Side-chain replacements in a minibinder against a MarR family regulator

Our target was a bacterial transcriptional regulator of the MarR family, a group of DNA-binding proteins. The site was mostly helical, with nonpolar side chains lying among charged ones and a few loop residues joining in.

The target sequence: MKEVISKLQKAFENRLRLGVMSILMVQEEVDFKFLKEKLNATDGNLASHTTALEKAGYIAIKKQFIGKKPNTTFKATAEGRQAFKEHLKALEELIKNI

The starting minibinder, 78 residues long: MSKEEKKREKIKELVEKLERNIDRVERKGGPEGRYLAEELRDLAEFIKAIVEEDGIDLEGLEELVEILIKLAEEALKR

Predicted structure:
């Protein structure tokens, strides 16, 4: 039980990482401002956790300018979508086996 | 109501059902139930925050909420 919970949390251990993935499951592409507002996050925490998700291969980060303003957008990768679905299934299996 | 508005209303009703189940999971489920309830509450709040936004995959959002309800119901059977 505790060991399985610990392993599940490893991939999506943080509230913000879970929130980013859940939003990206149902919105194809969002920008930094949207995620910050919907997740009630600080700039630093959101930036840190989205970088971690990108490093894991679960999201793609696009950095660009709209006019002269920097704009950062996020998409889930196929791997990220699959990992999120597997997380939910692992929670279901954990519960059934207790 | 438009087709999208009807779907959004259904999703909001499903979230209310999820939230009631979450409260029960927290009370009945011990440490594992409290952990699951926290995660499900966070997800429910995110869903509520975006359900009115344009460009949402409403079918996907409904499916997500139904999965979460199922998780809560399974926890309550324990």
């Amino acid at each position: 039980m505790k060991e399985v919970i610990s392993k599940l949390q490893k991939a999506f251990e943080n509230r913000l990482r879970l929130g980013v993935m859940s939003i990206l499951m149902v919105q194809e592409e969002v920008d930094f401002k949207f995620l910050k507002e919907k997740l009630n996050a600080t700039d630093g925490n959101l930036a840190s956790h989205t970088t971690a998700l990108e490093k894991a291969g679960y999201i793609a980060i696009k950095k660009q300018f709209i006019g002269k303003k920097p704009n950062t957008t996020f998409k889930a990768t196929a791997e990220g979508r699959q990992a999120f679905k597997e997380h939910l299934k692992a929670l279901e299996e954990l519960i059934k086996n207790i | 109501m438009s087709k999208e508005e009807k779907k959004r209303e259904k999703i909001k009703e499903l979230v209310e059902k999820l939230e009631r189940n979450i409260d029960r999971v927290e009370r009945k489920g011990g440490p594992e139930g409290r952990y699951l309830a926290e995660e499900l509450r966070d997800l429910a709040e995110f869903i509520k925050a975006i359900v009115e936004e344009d460009g949402i995959d409403l079918e996907g959002l409904e499916e997500l909420v139904e999965i979460l309800i199922k998780l809560a119901e399974e926890a309550l059977k324990r």

The binder met the target through its second and third helices and the loop residues following each. A script chose the replacements, always applying them to the best sequence so far, which we will call the working design. Nothing was measured in a laboratory: every structure and every outcome came from computer prediction.

1. We began with Glu39Lys/Ile50Ala/Arg78Tyr, a variant whose predicted binding was severely impaired. In the starting binder, Glu39 hydrogen-bonded to the target's His87, Ile50 lay against its Ile23, Phe34 and Lys38, and Arg78 hydrogen-bonded to the backbone of its Lys96. The variant could not be placed reliably, and the charge reversal, the shortened side chain and the lost arginine were all possible causes. The starting sequence remained the working design.

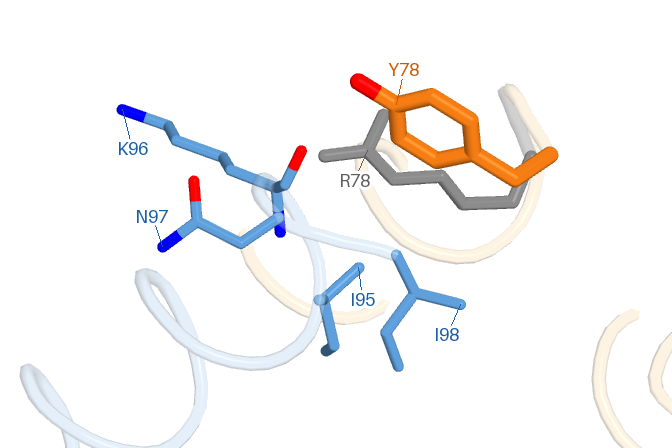
Arg78Tyr is shown with the variant laid onto the earlier design's pose, the old side chain in gray, the new one in orange, and target residues Ile95, Lys96, Asn97 and Ile98 in blue. Throughout, dashed lines are the polar contacts of just the one model drawn; the text counts only contacts that most of the models share.

2. On this prediction, Leu36Met/Ala49Ser/Glu53Gln made binding much weaker. The binder's Leu36 had rested on target Ile95, while its Ala49 and Glu53 held target Lys38 through a backbone hydrogen bond and a salt bridge, respectively. Neutral glutamine cannot form that bridge, but with three changes and no trustworthy model of the complex, this was only one candidate explanation. None was kept.

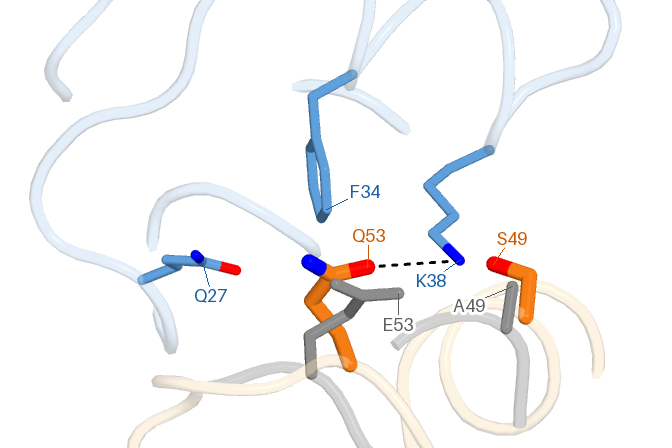
Glu53Gln and Ala49Ser appear with target residues Gln27, Phe34 and Lys38.

3. Once Leu43Ser was in the sequence, computed affinity was far lower. The leucine, in the binder's second helix, had made a nonpolar contact with target Leu18, and with serine no dependable binding arrangement emerged. Serine is both small and polar, so the loss of bulk against this greasy surface was a likely cause. Leucine stayed.

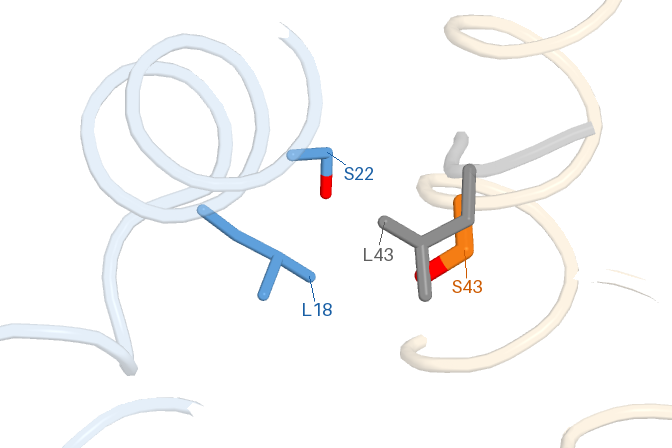
Leu43Ser is drawn beside target residues Leu18 and Ser22.

4. The binder was altered by Asp42Arg, and its modelled grip on the target loosened greatly. Aspartate had formed a salt bridge with target Arg15, whereas the new arginine lay against target Leu18. Exchanging an attractive charge pair for two neighbouring positive charges probably accounted for the loss. A new contact between binder Phe46 and target Ser22 did not compensate, and the replacement was dropped.

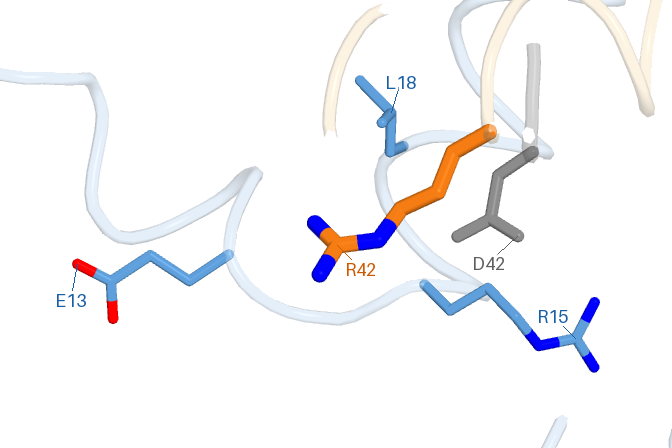
Asp42Arg is shown with target residues Glu13, Arg15 and Leu18.

5. When Glu32Ala was introduced, the predicted verdict for binding was essentially no change. Glutamate had touched Met1 and Ile98, the two ends of the target chain, and alanine retained only Ile98. Apparently neither the charge nor the reach to target Met1 contributed much. The working design kept Glu32.

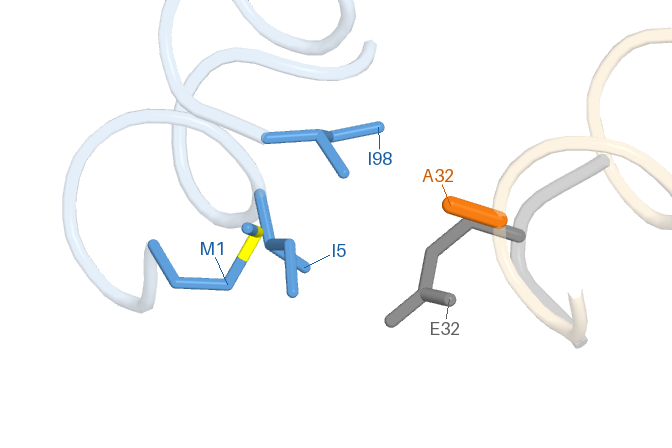
Glu32Ala appears alongside target residues Met1, Ile5 and Ile98.

6. In predicted binding, the Glu39Arg variant was impaired. The glutamate's hydrogen bond to target His87 disappeared, and arginine only grazed target Leu18. A carboxylate can accept a hydrogen bond from histidine, while arginine is a longer, positively charged donor, which plausibly made it a poor substitute. Glutamate was retained.

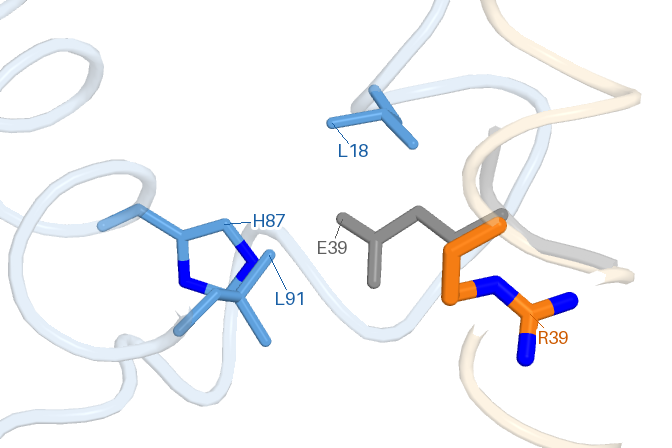
Glu39Arg is drawn with target residues Leu18, His87 and Leu91.

7. According to the prediction, Leu61Trp/Leu64Val/Arg78Trp weakened binding greatly. In the binder's third helix, Leu61 had rested on target Val26 and Leu64 had brushed target Phe84 and Leu88, while the terminal Arg78 engaged target Lys96. Bulky tryptophans may have been hard to accommodate, or valine too short, but the variant's placement was too uncertain to tell. All three were discarded.

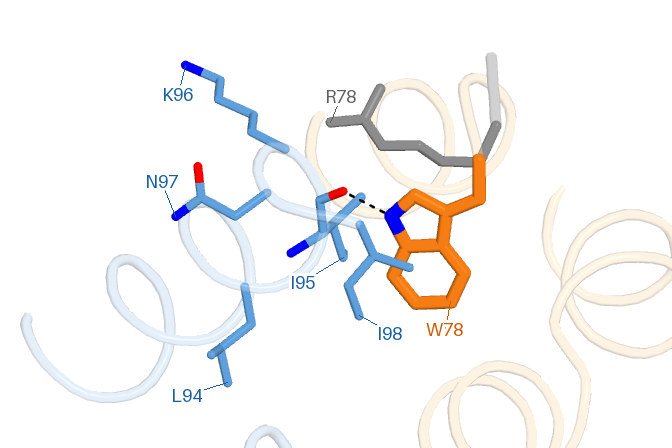
Arg78Trp is shown beside the target stretch from Leu94 to Ile98.

8. With Leu43Ile/Glu53Asp/Leu71Ala in the sequence, expected affinity was much lower. Binder Leu43 had met target Leu18, Glu53 had paired with target Lys38, and Leu71 had covered target Leu91 and Glu92. Isoleucine branches closer to the backbone, aspartate shortens the reach of the charge, and alanine removes most of a side chain. No convincing complex was predicted, so the blame could not be divided, and the working design stood.

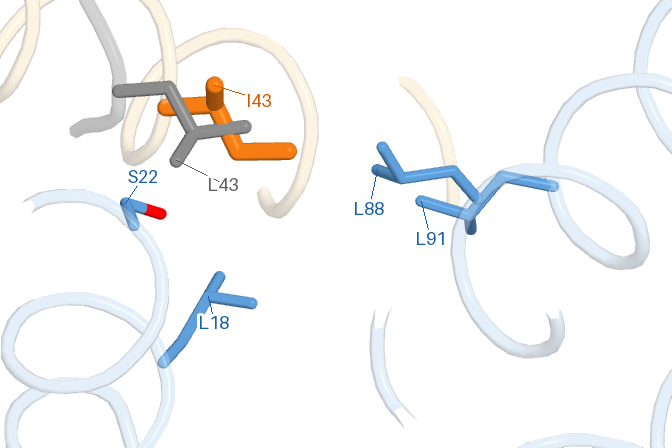
Leu43Ile appears among target residues Leu18, Ser22, Leu88 and Leu91.

9. The binder received Leu43Gln/Leu71Val/Glu74Leu, and its predicted hold became far looser. Gln43 still met target Leu18 and added a hydrogen bond to target Ser22. Val71 kept target Leu91 and Glu92, Leu74 settled on target Ile95, which glutamate had only skimmed, and binder Glu39 gained packing against target His87. These contacts did not explain the loss, although partly burying a polar glutamine may have cost more than its hydrogen bond repaid. Nothing was carried forward.

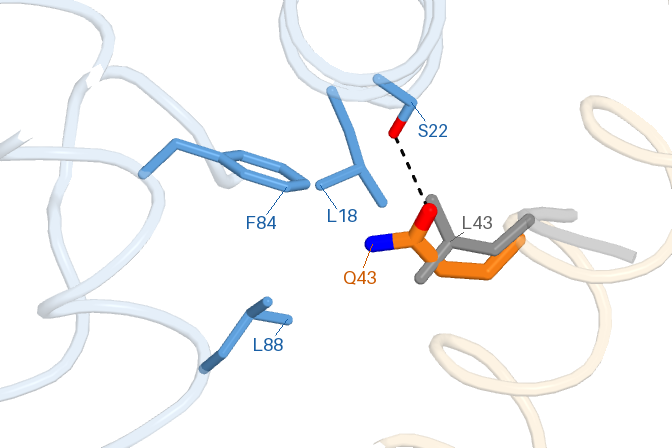
Leu43Gln is drawn with target residues Leu18, Ser22, Phe84 and Leu88.

10. When Leu64Val was introduced alone, the computed verdict was a severe impairment of binding. Leucine had only lightly touched target Phe84 and Leu88, and valine made no consistent target contact, although binder Arg78 picked up interactions with target Ile98. So small a lost contact hardly explained so large an effect. Valine is shorter and less comfortable in a helix, so it may have disturbed the binder's own packing. Leu64 stayed.

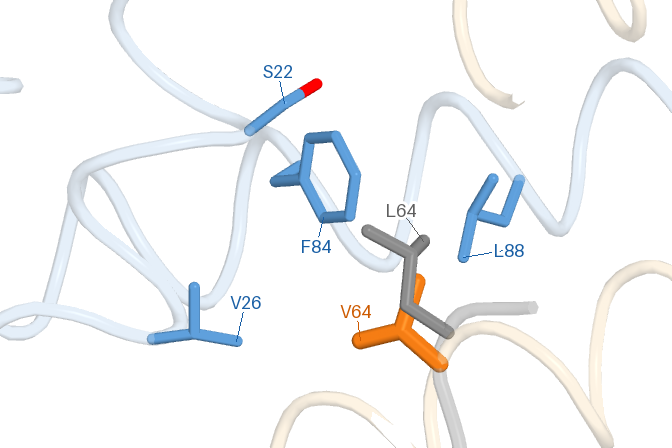
Leu64Val is shown with target residues Ser22, Val26, Phe84 and Leu88.

11. As for binding, the Glu39Leu/Ile50Thr/Glu53Asp variant was predicted to be badly impaired. Leucine could not reproduce the hydrogen bond to target His87, threonine put a hydroxyl where isoleucine had faced target Ile23 and Phe34, and aspartate had less reach toward target Lys38. These remained chemical guesses, since the variant had no well-defined position on the target. The working design was unchanged.

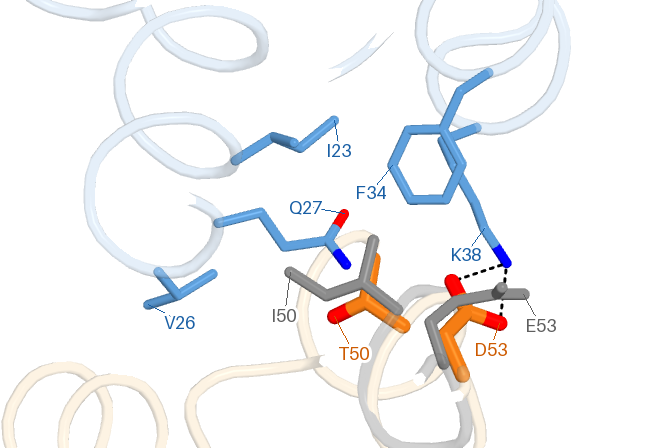
Ile50Thr and Glu53Asp appear with target residues Ile23, Val26, Gln27, Phe34 and Lys38.

12. On this prediction, Leu36Ile/Leu43His/Leu71Asn made binding weaker. Ile36 preserved the contact with target Ile95, and His43 kept target Leu18 while reaching Phe84 and hydrogen-bonding to Ser22. Asn71 touched target Glu92 and Ile95 but gave up Leu91. Nearby, binder Ala75 lost target Ile95 and binder Glu74 gained target Lys96. Polar groups in place of two leucines were a plausible cost, though histidine's bulk may have suited position 43 better than serine had. The set was not adopted.

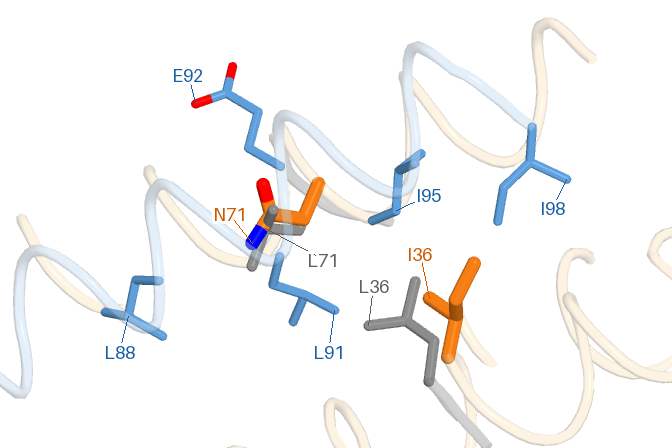
Leu71Asn and Leu36Ile are drawn with target residues Leu88, Leu91, Glu92, Ile95 and Ile98.

13. Once Phe46Gly was in place, modelled affinity was far lower. From the binder's second helix, the aromatic ring had spread over target Arg15, Leu18, Gly19 and Leu39, and glycine maintained none of those contacts. The target's Gly19, having no side chain, probably left a hollow that the ring filled, and a glycine in the binder may also have destabilized its helix. Phenylalanine was kept.

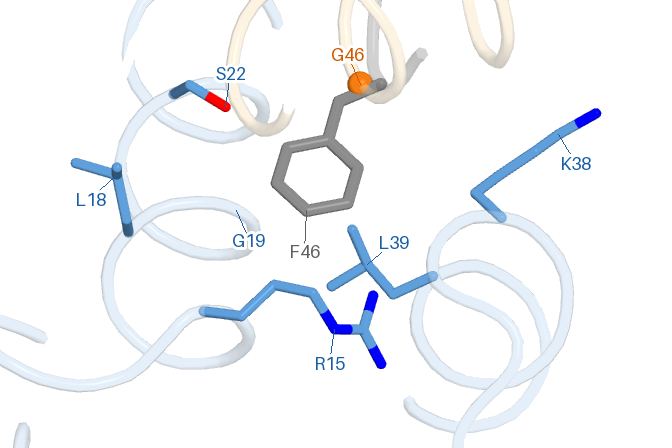
Phe46Gly is shown with target residues Arg15, Leu18, Gly19, Ser22, Lys38 and Leu39.

14. The binder was altered by Glu74Met, and its predicted grip tightened. Glutamate, late in the third helix, had scarcely reached target Ile95. Methionine lay across target Glu92, Ile95 and Lys96, and binder Glu39 gained packing against target His87. A flexible nonpolar chain probably suited the isoleucine and the hydrocarbon stems of its charged neighbours, and removing a negative charge near target Glu92 may also have helped. This became the working design.

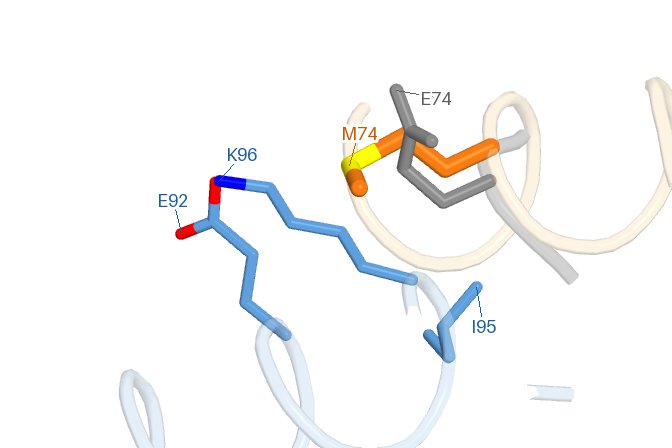
Glu74Met appears beside target residues Glu92, Ile95 and Lys96.

15. When Met74Leu was introduced into that sequence, the verdict for predicted binding was little or no change. Leucine kept target Ile95 and Lys96 but not Glu92, and binder Phe46 lost its contact with target Leu18. This suggested that nonpolar bulk at position 74 mattered more than methionine's particular shape. The working design retained Met74.

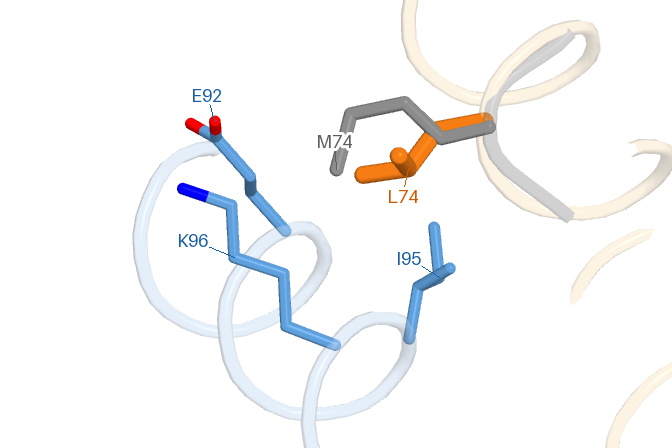
Met74Leu is drawn with target residues Glu92, Ile95 and Lys96.

16. In computed binding, the Leu36Ile/Ile50Val/Arg78Lys variant was improved. Ile36 still rested on target Ile95, and Val50 kept target Ile23 and Phe34 while releasing Lys38. In the working design, Arg78 had only brushed the end of the target, whereas Lys78 lay against target Lys96 and hydrogen-bonded to its backbone. Binder Phe46 also gained target Ser22, while binder Glu39 lost packing against target Leu18 and His87. Each replacement preserved chemical character and may have refined the fit, but none could be credited individually. All three were carried forward.

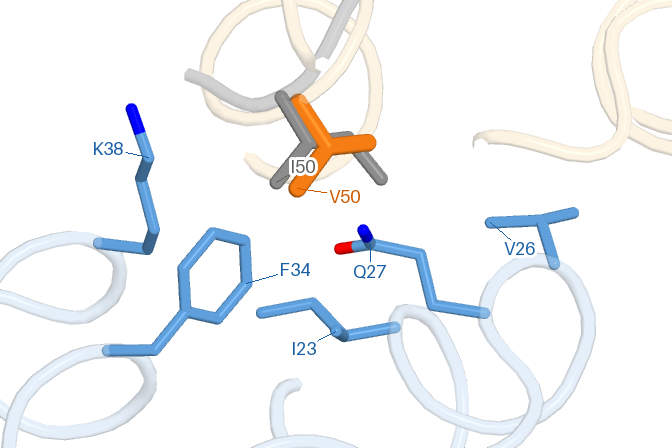
Ile50Val is shown with target residues Ile23, Val26, Gln27, Phe34 and Lys38.

That design was the best overall. It differed from the start by Leu36Ile/Ile50Val/Glu74Met/Arg78Lys, and it was predicted to bind far better, with a confidently modelled interface.

Its sequence: MSKEEKKREKIKELVEKLERNIDRVERKGGPEGRYIAEELRDLAEFIKAVVEEDGIDLEGLEELVEILIKLAEMALKK

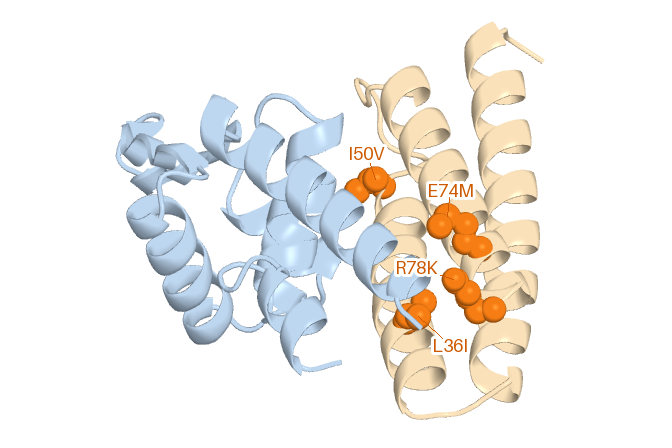
The whole final complex is shown with the target in pale blue, the binder in pale orange, and the side chains that differ from the start as orange spheres.

So what did this target want from a binder? Along the binder's second helix, the predictions favored substantial nonpolar side chains: phenylalanine at 46 over target Leu18, Gly19 and Leu39, and leucine at 43 against target Leu18 and Phe84. Beside these they favored acidic residues, with Asp42 pairing with target Arg15 and Glu39 hydrogen-bonding to target His87. In the third helix they favored leucine at 64, despite its modest contact, and methionine or leucine at 74 against target Ile95 and Lys96. Position 32 tolerated alanine.

Other preferences were less certain, because those positions changed only in groups. The best design had aliphatic side chains at 36 and 71 around target Ile95, at 50 against target Ile23 and Phe34, and at 61 on target Val26. It also had a glutamate at 53 reaching target Lys38 and a lysine at 78 beside target Lys96.

The predictions argued against stripping bulk from binder positions 43 and 46, putting arginine at 39 or 42, and shortening Leu64 to valine. Every design with a polar residue at 43 also fared worse, even when that residue made a new hydrogen bond. What they favored was keeping the nonpolar core and its polar partners intact while extending nonpolar contact toward the target's Ile95.